Designing a minibinder against a bacterial endonuclease

The target is a bacterial endonuclease, or possibly one domain of it: MHTVYVLRSLKVKKSYVGMSIDLERRLKEHNSGKNLYTSRYLPWEIIYVEQYESKEEAVKREKFLKTSSGRRFLKKVFSKMSS

The starting minibinder: QLLPYPVIYMMVDGVKIPIPRPSDGMDVEPFREALELAKAARARRPSPYLDKMIRALEVMIEILEEEKASQ

Computed backbone of the complex, before any changes:
């Protein structure tokens, strides 16, 4: 399974879109501070996940979620679930 | 999960709620079907878990219908 995931920083108003075949390991890496890029905004929580059997579908979806249209979709998901 | 189709997880009140996405893309109809099944299951046996799943499905359907209406 290929996982497209969205993290939200609990410290600052930032989100992060990524893709992994082992989300649990990847999240532990982010929250352990081993990645300098994401360590500045610890801690992170998962707010949204999509699973794909095909890597090709997962890559396509990750690219979409990083576009302005994809960010608008995610913003709607977050605002409607938070309110 | 060992399902052949993708699954979406959403955080609802700190709980990771799986909702099915049984086909390609983000078609709204499969989510509508899942919502009807979840409501039927809740009517038989209410649970806080089903309440969260229904909420997640409603949000997803609302967003997808908004995108469709704006095309």
């Amino acid at each position: 399974m290929h996982t497209v995931y969205v993290l939200r920083s609990l410290k600052v108003k930032k989100s992060y879109v990524g893709m992994s075949i082992d989300l649990e390991r990847r999240l532990k890496e982010h929250n352990s501070g081993k990645n300098l890029y994401t360590s500045r905004y610890l801690p992170w929580e998962i707010i949204y996940v999509e699973q794909y059997e095909s890597k090709e579908e997962a890559v396509k979806r990750e690219k979409f979620l990083k576009t302005s249209s994809g960010r608008r979709f995610l913003k709607k998901v977050f605002s409607k679930m938070s309110s | 999960q060992l399902l052949p189709y993708p699954v979406i997880y959403m955080m609802v009140d700190g709980v990771k709620i799986p909702i099915p996405r049984p086909s390609d893309g983000m078609d709204v109809e499969p989510f509508r079907e899942a919502l009807e099944l979840a409501k039927a299951a809740r009517a038989r046996r209410p649970s806080p878990y089903l309440d969260k799943m229904i909420r997640a499905l409603e949000v997803m359907i609302e967003i997808l219908e908004e995108e469709k209406a704006s095309q």

All structures and effects on binding described here are computed predictions, and none has been tested by experiment.

1. What do Val7Leu and Ile8Ala do for the starting binder? They bring a large predicted gain, and this candidate becomes the incumbent. Leu7, in a loop, keeps the backbone hydrogen bond to target Gln51. On the first strand, Ala8 rests against target Glu50, whereas isoleucine met Tyr48. A smaller side chain may help the strand settle, though neither mutation is tested alone.

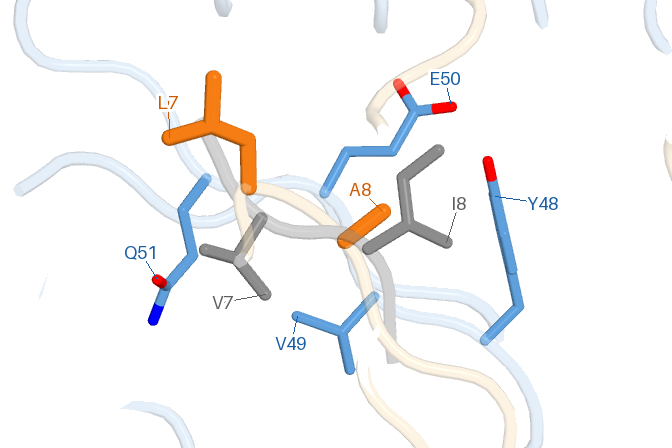
Ile8Ala and Val7Leu beside target Tyr48 through Gln51, with old side chains in gray, new ones in orange and target residues in blue. The close-ups each come from a single predicted structure, whose polar contacts are dashed; some don't hold up in repeat predictions, and the text doesn't count them.

2. How do Tyr9Leu and Val12Tyr fare on that strand? The pair is far inferior by the score. In the incumbent, Tyr9 pairs its backbone with target Val49, and Val12 touches target Met81. The candidate cannot be placed reliably on the target, so its contacts offer no explanation.

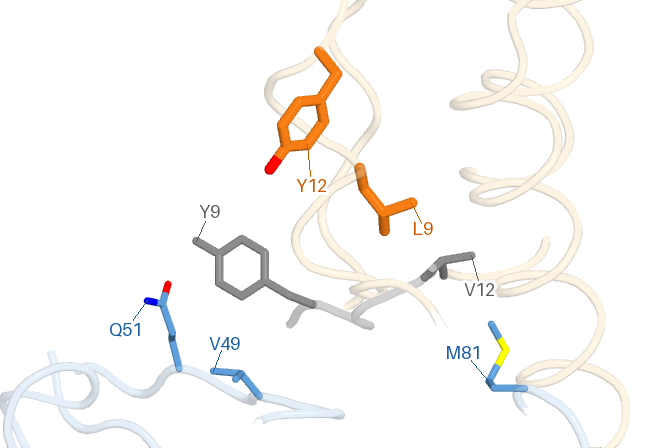
Tyr9Leu and Val12Tyr laid onto the incumbent's pose, near target Val49, Gln51 and Met81.

3. What about Glu67Ile and Ser70Glu, on the binder's second helix? They are expected to enhance affinity, and both are kept. Position 67 trades salt bridges with target Arg72 and Lys76 for packing against those residues and Phe73. Position 70, previously without a stable contact, now bridges to Lys76. The pair may work by adding nonpolar contact while preserving charge pairing.

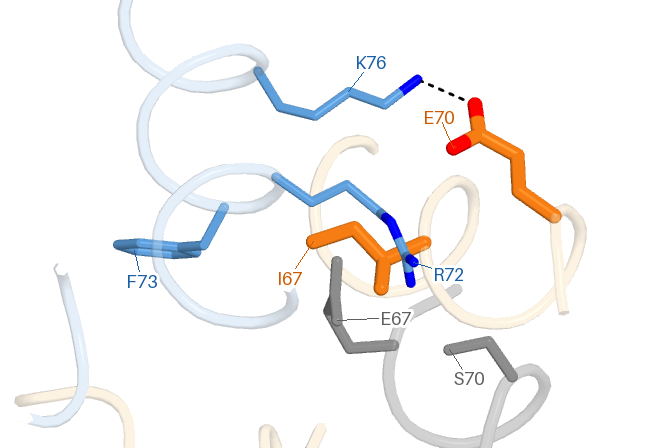
Glu67Ile and Ser70Glu with target Arg72, Phe73 and Lys76.

4. Does combining Ala8Leu with Glu66Tyr help? No, the predicted loss is large. The incumbent's Ala8 fits against target Tyr48 and Glu50, while its helical Glu66 forms salt bridges with target Lys76 and Lys80. No dependable pose emerges, so strand crowding and lost charge are only possible causes.

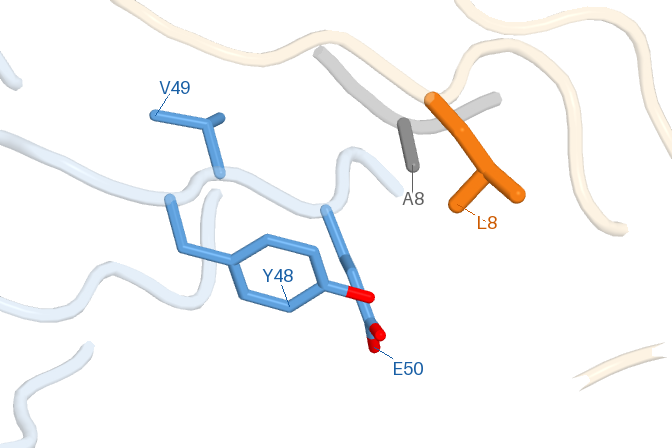
Ala8Leu beside target Tyr48, Val49 and Glu50.

5. What happens with Ile63Val alone? It is superior by the score and becomes the incumbent. This helix position touches target Phe73, Lys76, Val77 and Lys80 both before and after. Elsewhere, binder Met10 gains contact with target Val77, and binder Val12 with target Met81, though a few other contacts go. Removing one carbon may let helix and strand fit the target better together.

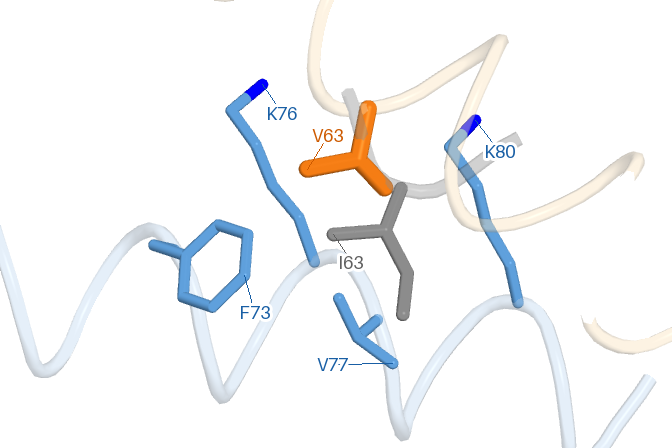
Ile63Val among target Phe73, Lys76, Val77 and Lys80.

6. How does the neighboring mutation Glu62Phe compare? It is expected to reduce affinity sharply. Phenylalanine lies against target Lys76 and Lys80 but cannot reproduce glutamate's salt bridge to Lys80. Binder Val59 and Met60 also lose target Val77. Charge pairing appears to be worth more here than a larger nonpolar surface.

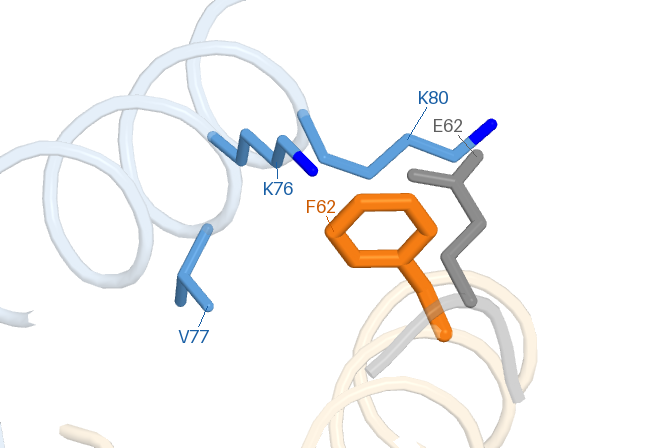
Glu62Phe near target Lys76, Val77 and Lys80, with the old binder laid onto the new pose.

7. What comes of Val59Thr with Val63Trp? A large predicted loss follows. Both valines sit against the target helix bearing Val77 and Lys80. Thr59 brings a hydroxyl there and loses target Met81, while Trp63 keeps target Phe73 but otherwise shifts to Phe64, Leu65 and the Ser69 backbone. The indole may be too bulky for the original site, although threonine could share the blame.

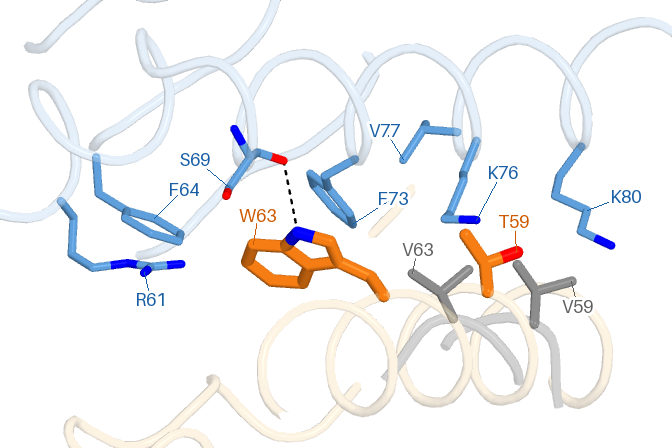
Val63Trp and Val59Thr with target residues including Phe64, Ser69, Phe73, Val77 and Lys80.

8. Are Arg55Ala and Glu62Pro an improvement? The candidate is inferior by the score. Ala55 gives up arginine's hydrogen bond to the backbone of target Lys80 and only grazes Met81. Pro62 loses the Lys80 salt bridge and, lacking an amide hydrogen, may also disturb the binder's helix.

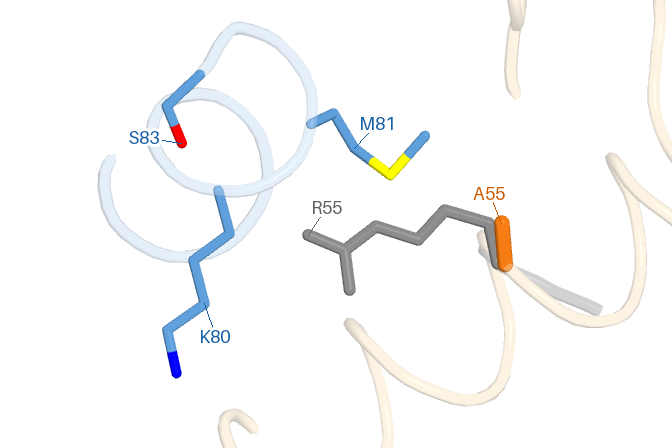
Arg55Ala near target Lys80, Met81 and Ser83.

9. How does the strand respond to Ala8Lys and Met10Trp? Together they are expected to reduce affinity greatly. Lys8 extends to target Tyr52 as well as Glu50, and binder Arg21 loses its contacts with both, suggesting competition for space. Trp10 keeps target Tyr48 and Val77 but exchanges Phe78 and Met81 for Phe73, so flexible methionine may fit this patch better.

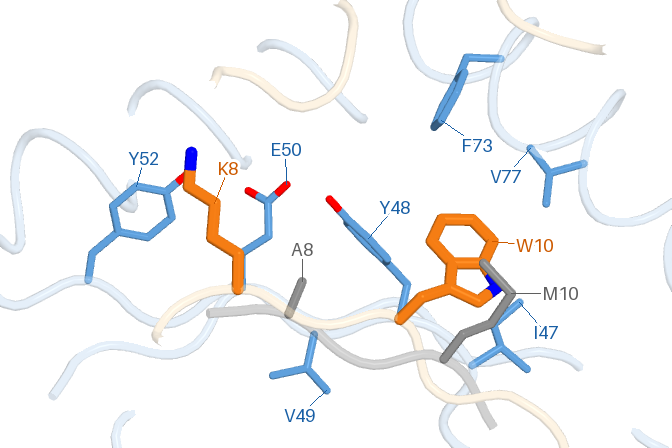
Met10Trp and Ala8Lys with target residues including Tyr48, Glu50, Tyr52, Phe73 and Val77.

10. What does the loop mutation Arg21Val do? It gives a predicted loss. Arginine lies along target Glu50 and Tyr52 and hydrogen bonds to the Gln51 backbone. Valine merely brushes that region, probably because it is too short, and its side chain cannot donate a hydrogen bond.

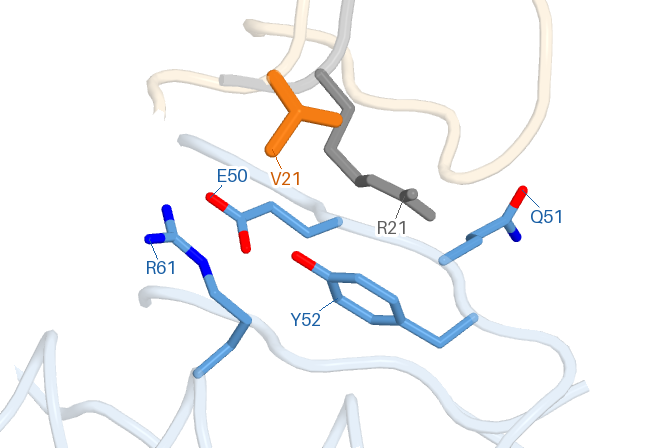
Arg21Val beside target Glu50, Gln51, Tyr52 and Arg61.

11. Where do Met11Trp and Glu70His leave the design? It is about level by the score, and the incumbent stays. Trp11 retains methionine's contacts with target Ile46 and Ile47 and adds Tyr48 and Val49. His70 loses the salt bridges to target Arg72 and Lys76. The effects may cancel, or both may be small.

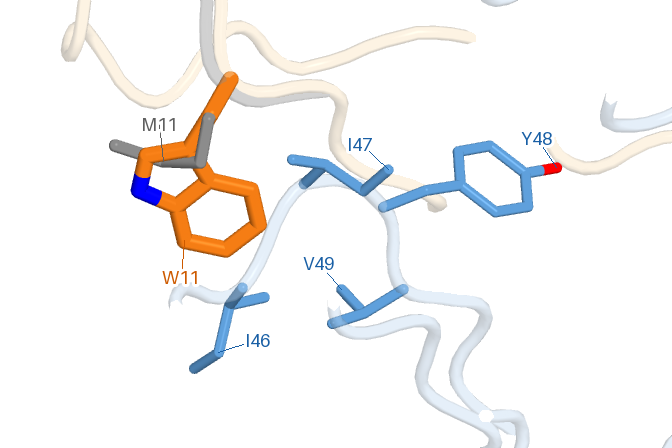
Met11Trp along target Ile46 through Val49.

12. What is the effect of Tyr9Ser? The result is a large predicted loss. Tyrosine both packs against target Val49 and pairs with its backbone, whereas serine's backbone bonds to Gln51 instead. The larger side chain may help hold the two strands in register.

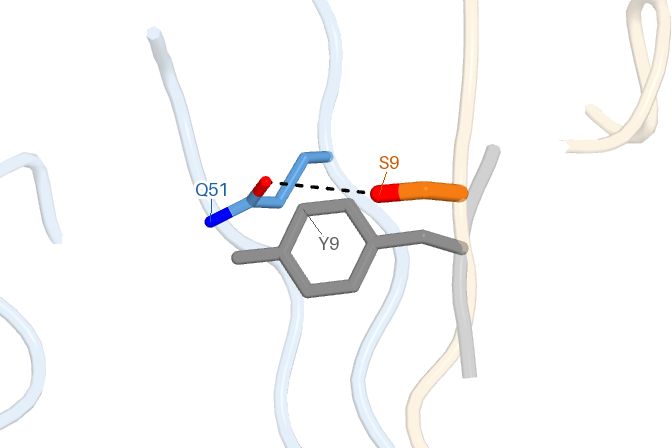
Tyr9Ser near target Gln51, with the old binder laid onto the new pose.

13. And Tyr9Thr together with Pro22Leu? This candidate is far inferior to the incumbent by the score. Thr9 preserves the contacts with target Val49, so those do not explain it. Loop residue 22 moves from target Glu50 to Arg61, Phe64 and Phe73, while binder Leu7 and Arg21 lose their hydrogen bonds to target Gln51. A rearranged loop is one plausible cause.

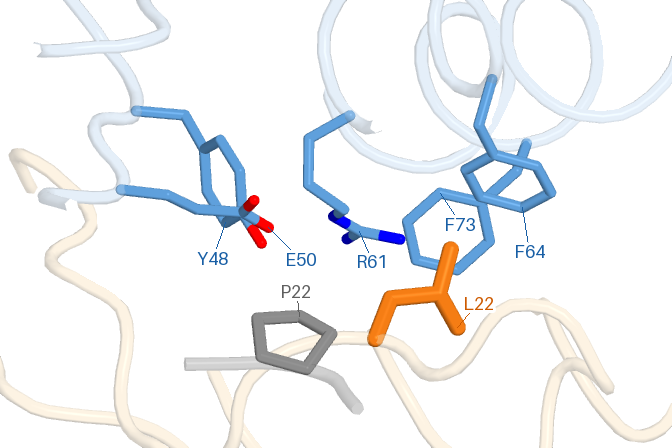
Pro22Leu with target Tyr48, Glu50, Arg61, Phe64 and Phe73.

14. How does Arg21Val perform alongside Leu7Ile? The combination is expected to reduce affinity. Val21 again only skims target Glu50 and Tyr52, and Ile7 loses the backbone bond to target Gln51. Since Arg21Val is unfavorable alone, the contribution of Leu7Ile is unclear.

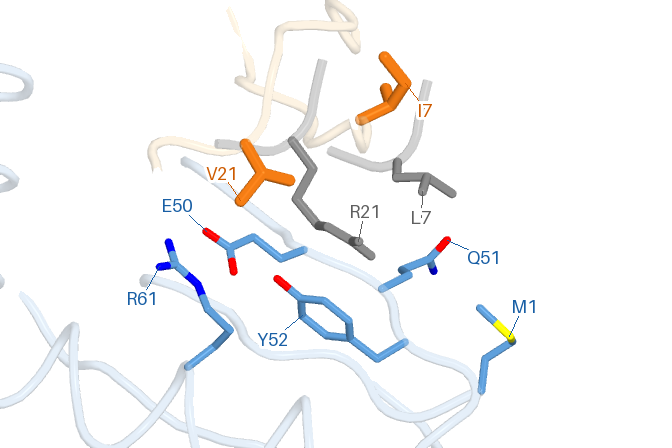
Arg21Val and Leu7Ile near target Met1, Glu50, Gln51, Tyr52 and Arg61.

15. Does Arg55Trp shift the balance? Predicted affinity is essentially unchanged, so the incumbent is retained. Tryptophan replaces the hydrogen bond to target Lys80 with packing and keeps Met81. Contacts elsewhere are both gained and lost, which may even out.

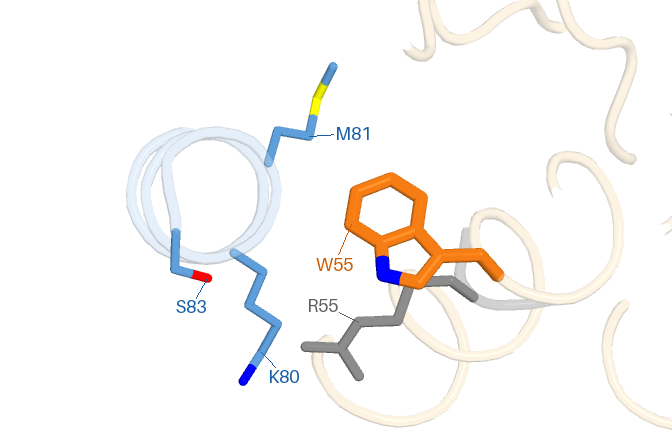
Arg55Trp beside target Lys80, Met81 and Ser83.

16. What follows from Arg21Tyr and Glu70Asp? They produce a large predicted loss. Tyr21 holds on to target Gln51 and Tyr52 but loses Glu50. Asp70 remains acidic yet no longer bridges to target Arg72 or Lys76, presumably because it is one carbon shorter. Either mutation could be responsible.

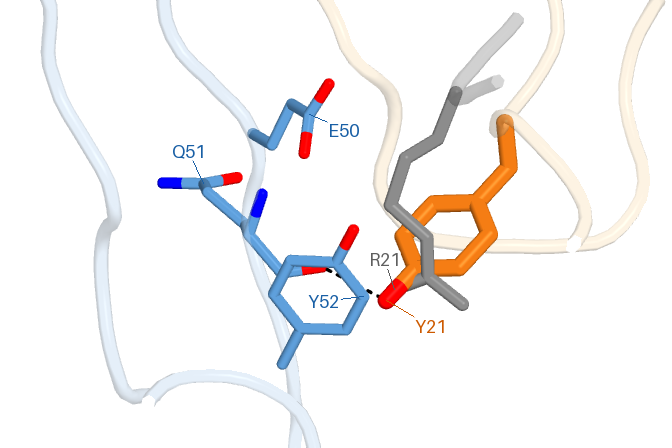
Arg21Tyr with target Glu50, Gln51 and Tyr52.

The best design is candidate 5, which carries Val7Leu, Ile8Ala, Ile63Val, Glu67Ile and Ser70Glu. It is far superior to the start by the score, and its interface is modeled with confidence.

Its sequence: QLLPYPLAYMMVDGVKIPIPRPSDGMDVEPFREALELAKAARARRPSPYLDKMIRALEVMIEVLEEIKAEQ

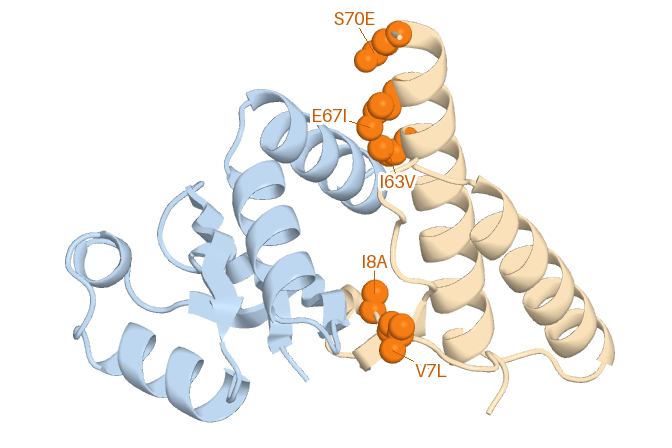
The final complex, with the target in pale blue, the binder in pale orange and side chains that differ from the start as orange spheres.

The predictions favor a binder whose residues 7, 9 and 11 pair their backbones with target Gln51, Val49 and Ile47. Along this stretch, they favor a small residue at 8, tyrosine at 9 and a flexible nonpolar methionine at 10. Nearby, binder Arg21 supplies the length and hydrogen bonding to engage target Glu50 through Tyr52.

On the binder's helix, the preferred pattern places modestly sized nonpolar residues at 59, 63 and 67, against the target surface around Phe73 and Val77. Glutamates at 62, 66 and 70 pair with the target's row of Lys80, Lys76 and Arg72. Position 55 accepts either arginine or tryptophan.

Single mutations argue most directly against serine at 9, valine at 21 and phenylalanine at 62. Paired mutations suggest, less certainly, avoiding bulk at 8 and 63, proline within the helix and the loss of charge at 66.